How does a protein grip a surface rich in arginine, histidine and glutamine, with little exposed hydrocarbon? This site on a YhbY family RNA-binding protein from Betaproteobacteria poses that problem for a helical, 91-residue minibinder.

Target: MTELTSSLRRSLRARAHSLHPVASISQKGLSEAVLAEIDRGLKAHELIKVRVYGVERGEREALLGEICNRLEAAPVQHIGNVLVVYRANPEAPLEPAKPVKKNASRAKPKSSAPPTAPRRRLKK

Starting binder: NIDLADMSPRERRRFLRRIRRLIRFFRRAARRITDAEDRETFEEYIFYLRAARRRGAAESMLIIAETLIDAAISEGIPAGEAVRIYRLLLQ

Predicted complex (target, then binder):
Amino acid sequence: MTELTSSLRRSLRARAHSLHPVASISQKGLSEAVLAEIDRGLKAHELIKVRVYGVERGEREALLGEICNRLEAAPVQHIGNVLVVYRANPEAPLEPAKPVKKNASRAKPKSSAPPTAPRRRLKK
Amino acid sequence: NIDLADMSPRERRRFLRRIRRLIRFFRRAARRITDAEDRETFEEYIFYLRAARRRGAAESMLIIAETLIDAAISEGIPAGEAVRIYRLLLQ
């Protein structure tokens, strides 16, 4: 359902690679409880990783498609046993304070590619 | 909870050298991935690992390296060397 421009997809991939997974899918598959957990993660973070255990690549790809269809999310990436899923949330929750107490360097937002598709307002 | 700023200069150099060894392993592993899209994704993550190394972002380096090791294993690539190096990073 949700479509991503090439530039947005690339930007999301660049943001996703250092995230920790927020949910897991076991060999028991995509239960309603797991789906609800993924939905909560998308509401809280918009861009999440889901780790999959004990299923082959074709089944992992099918799970990615099913998650995105049922939650109206966009597939971003599938690498190894990790699925990356995105869903914009205009009512994103309050971002927590920095958890690391050391001198965090200035985070630089990365807009990866220049804006493109005149259609999608995804900005970046 | 690993941070290069908390390491001595010798420890930091060793950590970064081990990451470079992993990058070399992953570049070799990428050549063994037959599906072009999977290989491209793998190579994209190698790029992210090199960028994290340049930034000194140790936790990001570990997360990306673990993802790449997992991906190599899922492709049937023997990854014992990479697993051994990764374990040394966690010490």

All structures and effects here come from computation, not experiment. Each mutant is made from the parent, the best design so far. Changed residues belong to the binder, and the partners they touch belong to the target.

Problem: In helix 3, Thr67 rests on target Ile79, while Asp70 forms a salt bridge with Arg51 and hydrogen-bonds to Asn81. With p.Thr67Arg + p.Asp70Ala, does the binder hold on any differently?

Solution: Yes, its predicted hold is far weaker, and no reliable pose emerges. Adding positive charge and removing an acid near target Arg51 may cause repulsion, but neither change is tested alone.

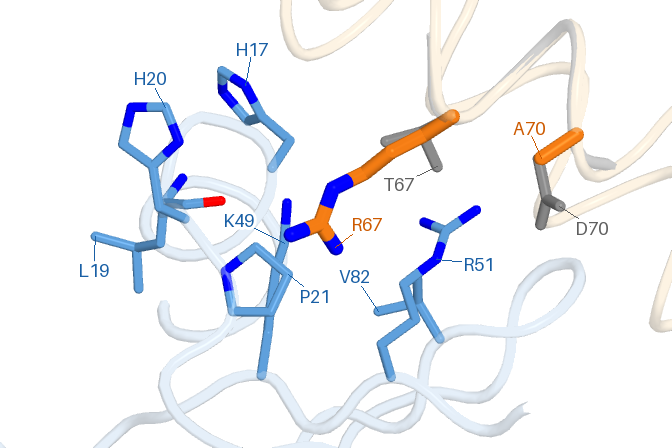
p.Thr67Arg + p.Asp70Ala overlaid on the parent's pose near target His17, Lys49 and Arg51, with old side chains gray, new ones orange and target residues blue. Here and below, any dashes link polar atoms that lie close in one sampled model; the discussion ignores those that don't recur across predictions.

Problem: Asn1, in a loop, has no lasting target contact. How does p.Asn1His alter the interaction?

Solution: The modelled interaction is essentially unaltered. Histidine finds no partner either.

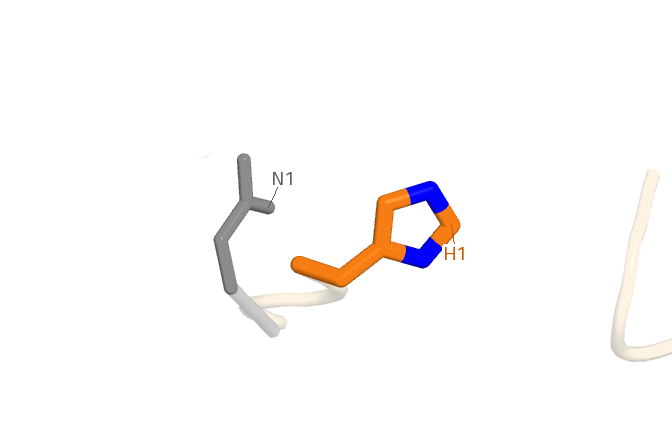
p.Asn1His, with no target residue nearby.

Problem: Phe47, in helix 2, makes no steady contact. Would p.Phe47Gly improve on the parent?

Solution: No, it is predicted to be a lateral move. Glycine makes no lasting contact, and although binder Asp38 now packs against target Arg57, the parent stays.

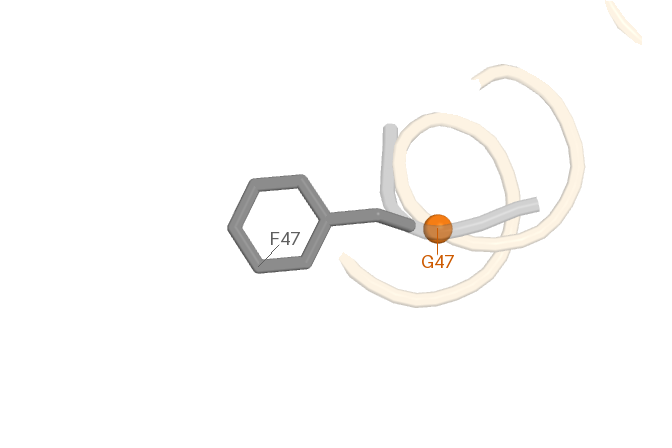
p.Phe47Gly, with no target residue in range.

Problem: Thr41, in helix 2, lies against target Gln77 and Ile79. True or false: p.Thr41Ala boosts predicted affinity.

Solution: True, predicted affinity rises, and this becomes the parent. Alanine keeps only Ile79, the pose shifts, and binder Tyr45 loses its packing and hydrogen bond with target Gln77. A smaller side chain may let the helix settle more favorably where threonine adds bulk without a hydrogen bond to the target.

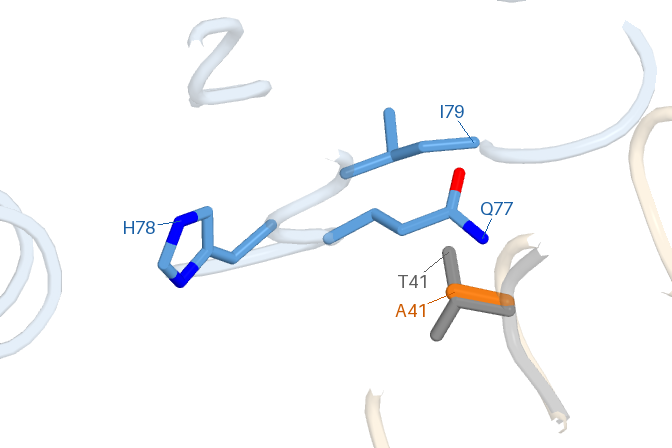
p.Thr41Ala beside target Gln77, His78 and Ile79.

Problem: Tyr45, in helix 2, leans on target His17 and Ile79. If we swap in p.Tyr45Phe, does the grip change?

Solution: Yes, the computed grip weakens greatly, leaving no dependable pose. Only a hydroxyl is removed, and it has no steady hydrogen bond to the target in this parent, so the contacts do not explain the loss.

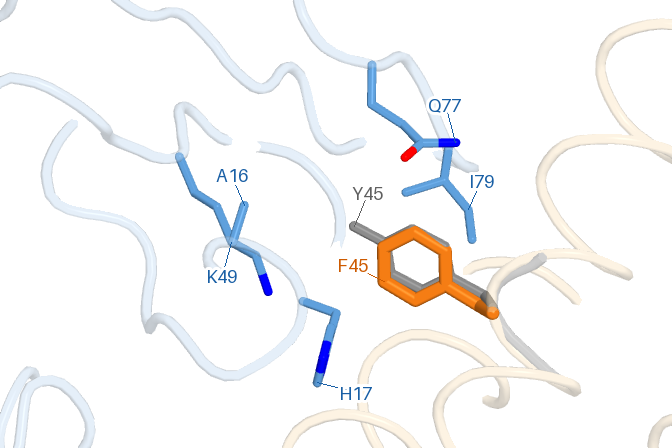
p.Tyr45Phe near target His17, Lys49, Gln77 and Ile79.

Problem: The loop residue Asp35 forms a salt bridge with target Arg57. State how p.Asp35Tyr alters the interaction.

Solution: The predicted interaction is enhanced, and the change is kept. The pose shifts and tyrosine packs against Arg57. An aromatic ring may suit arginine's flat, charged end, especially with binder Asp38 already supplying an acid.

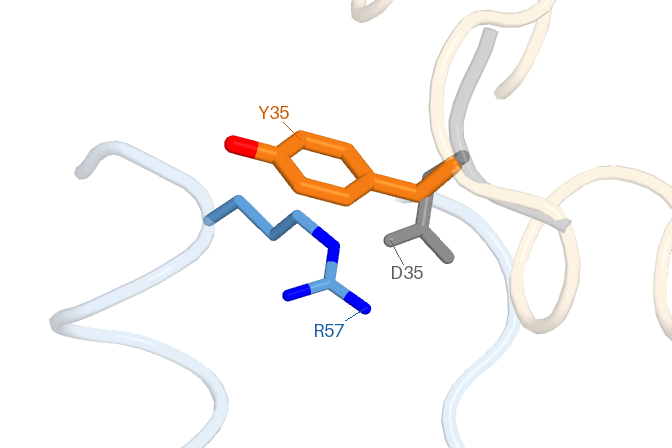
p.Asp35Tyr beside target Arg57.

Problem: In helix 2, Asp38 packs and pairs charges with target Arg57, and Ala41 touches Ile79. Would p.Asp38Gly + p.Ala41Leu improve the design?

Solution: No, a large setback is predicted. Glycine loses Arg57, while leucine keeps Ile79. In the shifted pose, binder Tyr35 hydrogen-bonds to target Arg57, and binder Tyr45 replaces Glu44 in bonding to target Gln77. The lost salt bridge, a floppier helix or leucine's bulk could each contribute.

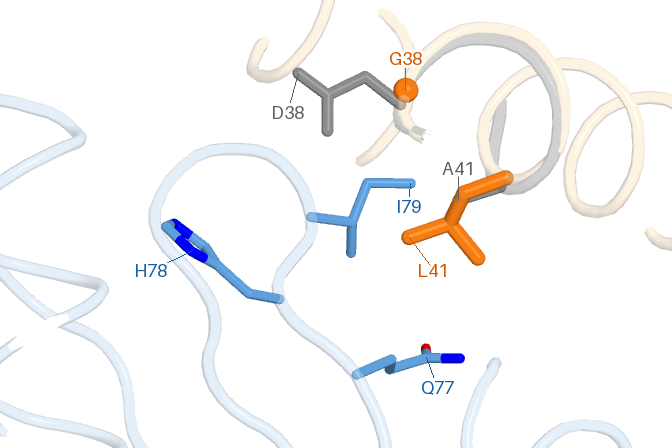
p.Asp38Gly + p.Ala41Leu with target Gln77, His78 and Ile79.

Problem: Glu44, in helix 2, packs and forms a salt bridge with target Arg13 and hydrogen-bonds to Gln77. True or false: p.Glu44Leu raises predicted affinity.

Solution: False; predicted affinity stays about level, and the parent stands. Leucine only grazes both partners, and binder Glu59 loses its hydrogen bond to target His20. The contacts do not show why this costs so little.

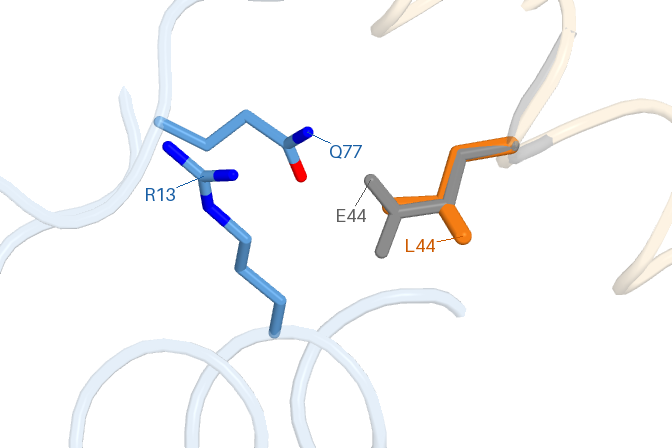
p.Glu44Leu beside target Arg13 and Gln77.

Problem: Arg18, in helix 1, has no regular partner. Does p.Arg18Asn change the binder's hold?

Solution: Not really; the expected hold is much as before. The pose shifts, but asparagine also stays out of the interface.

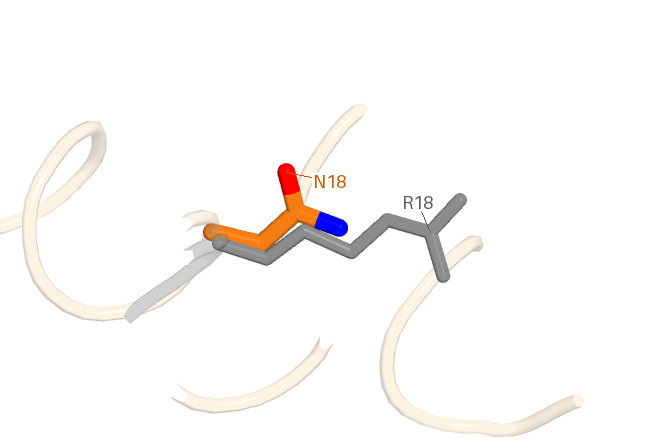
p.Arg18Asn, with no target residue nearby.

Problem: Tyr45 still rests on target His17 and Ile79, now in a parent carrying Tyr35. How does p.Tyr45Phe alter the interaction here?

Solution: The modelled interaction is greatly diminished. Phenylalanine keeps both contacts and adds Gln77, but the pose moves and binder Glu44 loses its hydrogen bond to target Gln77. This parent tolerates losing that bond in p.Glu44Leu, so the hydroxyl's apparent importance remains unexplained.

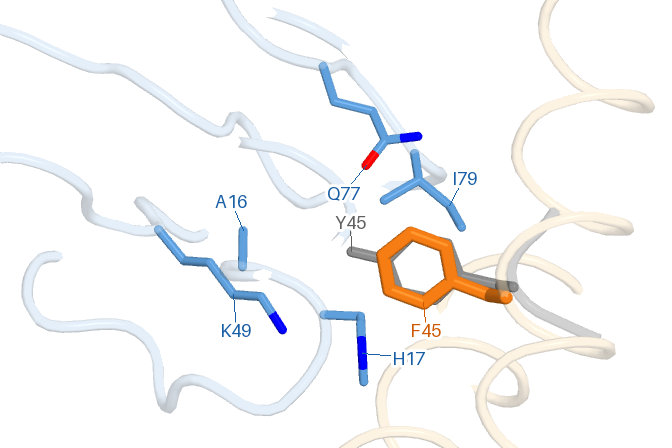
p.Tyr45Phe among target His17, Lys49, Gln77 and Ile79.

Problem: Asp3, in a loop, has no stable contact, and Ala41 touches target Ile79. Would p.Asp3Ser + p.Ala41Thr be an improvement?

Solution: No, the prediction is a major setback. Serine finds no partner, while threonine touches Gln77 and Ile79, and the shifted pose restores binder Tyr45's hydrogen bond to target Gln77. Threonine is the likelier cause, since it reverses an earlier gain, though this pair does not isolate it.

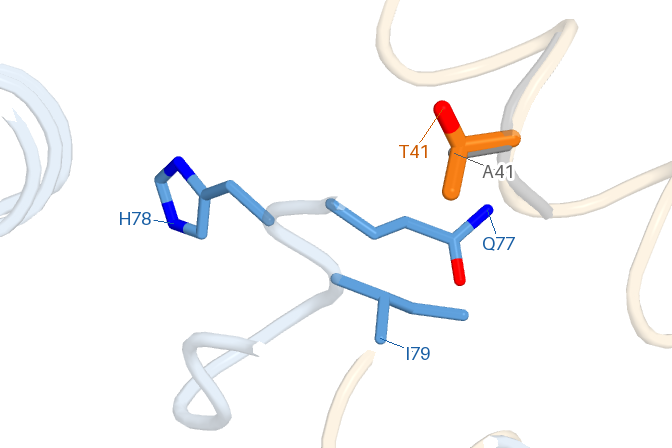
p.Ala41Thr beside target Gln77, His78 and Ile79.

Problem: Ala41 sits against target Ile79, and Phe47 has no steady partner. True or false: p.Ala41Asn + p.Phe47Glu boosts predicted affinity.

Solution: True, computed affinity goes up, and both changes carry forward. Asparagine packs against Gln77 and hydrogen-bonds to it and to the His78 backbone, while Glu47 makes no lasting contact. The pose shifts, and binder Glu59 loses its bond to target His20. The amide plausibly suits this strand's polar groups, but this mutant alone cannot divide the credit.

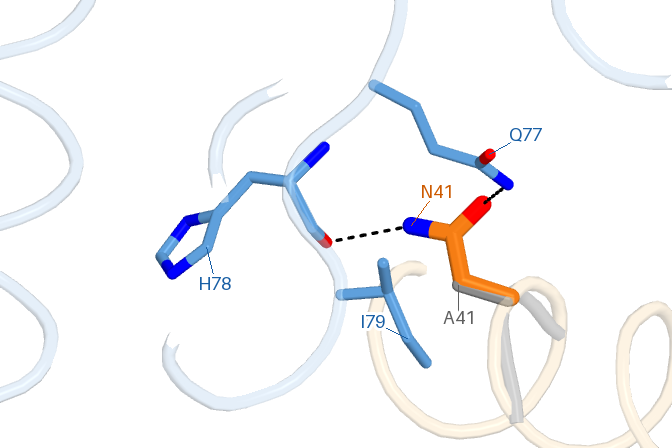
p.Ala41Asn beside target Gln77, His78 and Ile79.

Problem: Asn41 hydrogen-bonds to target Gln77 and the His78 backbone. With p.Asn41Ala, does the binder hold on differently?

Solution: Yes, its predicted hold falls sharply. Alanine merely brushes Gln77 and Ile79. Because binder Glu47 remains, this isolates asparagine's value in this parent, which probably lies in its hydrogen bonds.

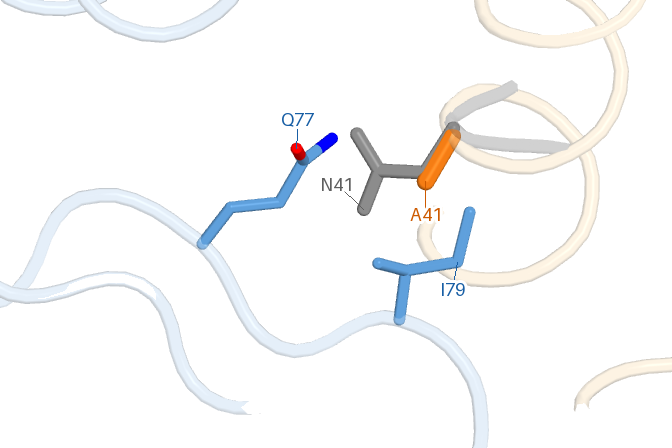
p.Asn41Ala near target Gln77 and Ile79.

Problem: Val83, in helix 4, makes no sustained contact. State how p.Val83Arg affects the interaction.

Solution: The computed interaction is about the same. Arginine does not engage the target either, and the parent is retained.

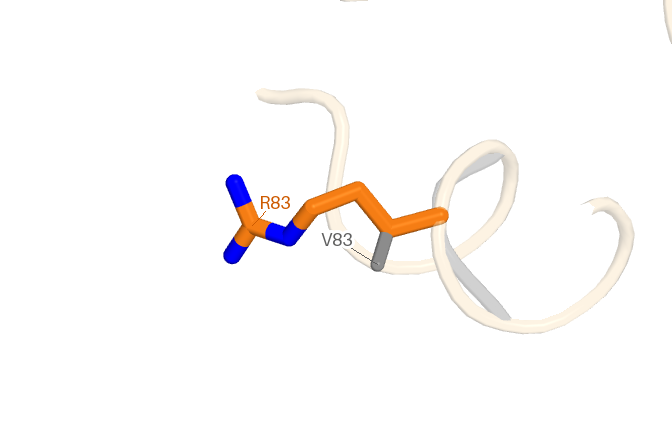
p.Val83Arg, with no target residue in range.

Problem: Glu44 still pairs with target Arg13 and hydrogen-bonds to Gln77. Would p.Glu44Leu improve the parent that carries Asn41 and Glu47?

Solution: No, here it is a large predicted setback. Leucine packs against Arg13 in a shifted pose but can make neither polar bond. Since the earlier parent tolerates this change, glutamate's value seems to depend on its neighbors, perhaps because binder Asn41 and Glu44 now hold target Gln77 together.

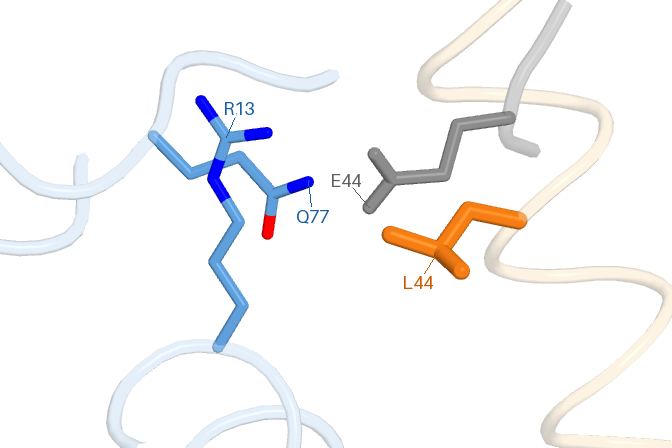
p.Glu44Leu with target Arg13 and Gln77.

Problem: Ala52, in helix 2, has no lasting contact with the target. True or false: p.Ala52Ser raises predicted affinity.

Solution: False; predicted affinity stays about level, and the parent remains. Serine just brushes target His17, probably too lightly to matter.

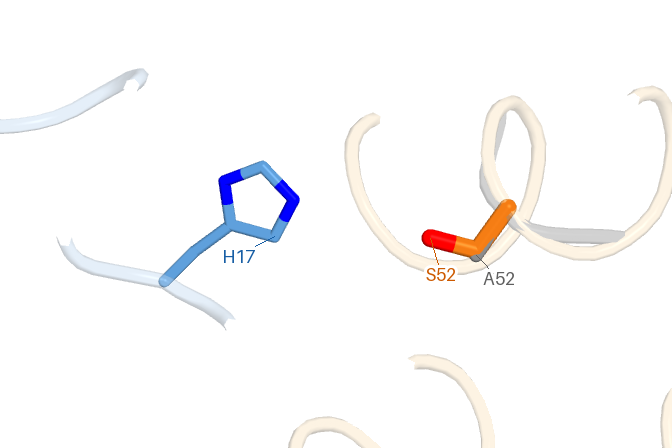
p.Ala52Ser near target His17.

Problem: Asp3 has no steady partner, while Glu44 engages target Arg13 and Gln77. If we swap in p.Asp3Ser + p.Glu44Leu, does the binder hold on any differently?

Solution: Yes, its predicted hold drops steeply, and the parent stands. The pose shifts, serine finds no partner and leucine only skims Gln77. Losing glutamate is probably explanation enough, since p.Glu44Leu alone also costs this parent heavily.

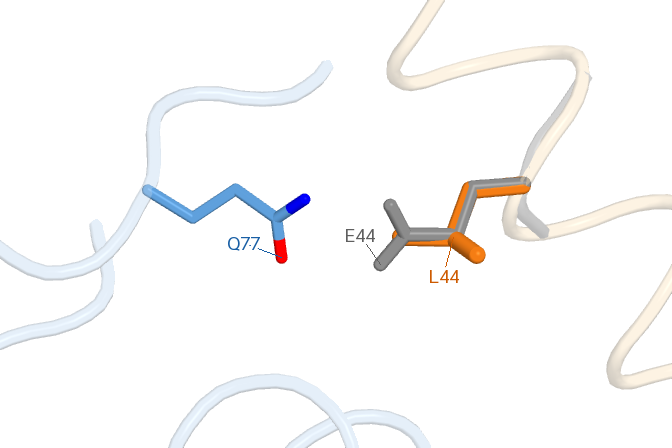
p.Glu44Leu beside target Gln77.

The best design overall differs from the start by p.Asp35Tyr + p.Thr41Asn + p.Phe47Glu. It is predicted to bind far better, through an interface that is modelled with confidence.

Final binder: NIDLADMSPRERRRFLRRIRRLIRFFRRAARRITYAEDRENFEEYIEYLRAARRRGAAESMLIIAETLIDAAISEGIPAGEAVRIYRLLLQ

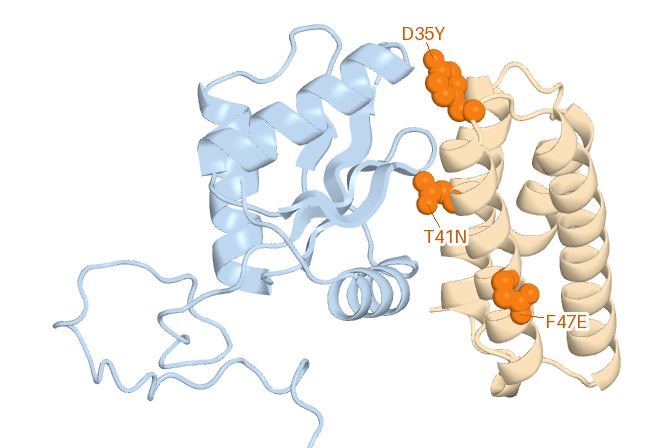
The final complex, with the target pale blue, the binder pale orange and the side chains of p.Asp35Tyr + p.Thr41Asn + p.Phe47Glu as orange spheres.

What does this target want from a binder? The predictions favor an interface carried by helices 2 and 3, with acids facing the target's arginines: binder Asp38 meets target Arg57, Glu44 meets Arg13, and Glu66 and Asp70 meet Arg51. With an acid already on target Arg57, they prefer tyrosine to a second acid at loop position 35. At position 41 they favor asparagine, whose amide bonds to target Gln77 and the His78 backbone. At position 45 they favor tyrosine, hydroxyl included, against target His17 and Ile79. Binder Tyr48, Ile63, Ile64 and Thr67 complete the modelled packing, though none is tested alone.

The predictions argue against phenylalanine at 45, threonine at 41, and leucine at 44 once Asn41 and Glu47 are present. They also disfavor both double mutants that remove an acid from a target arginine at position 38 or 70, although the accompanying changes may share the blame. Single changes at positions with no lasting target contact bring no clear predicted gain.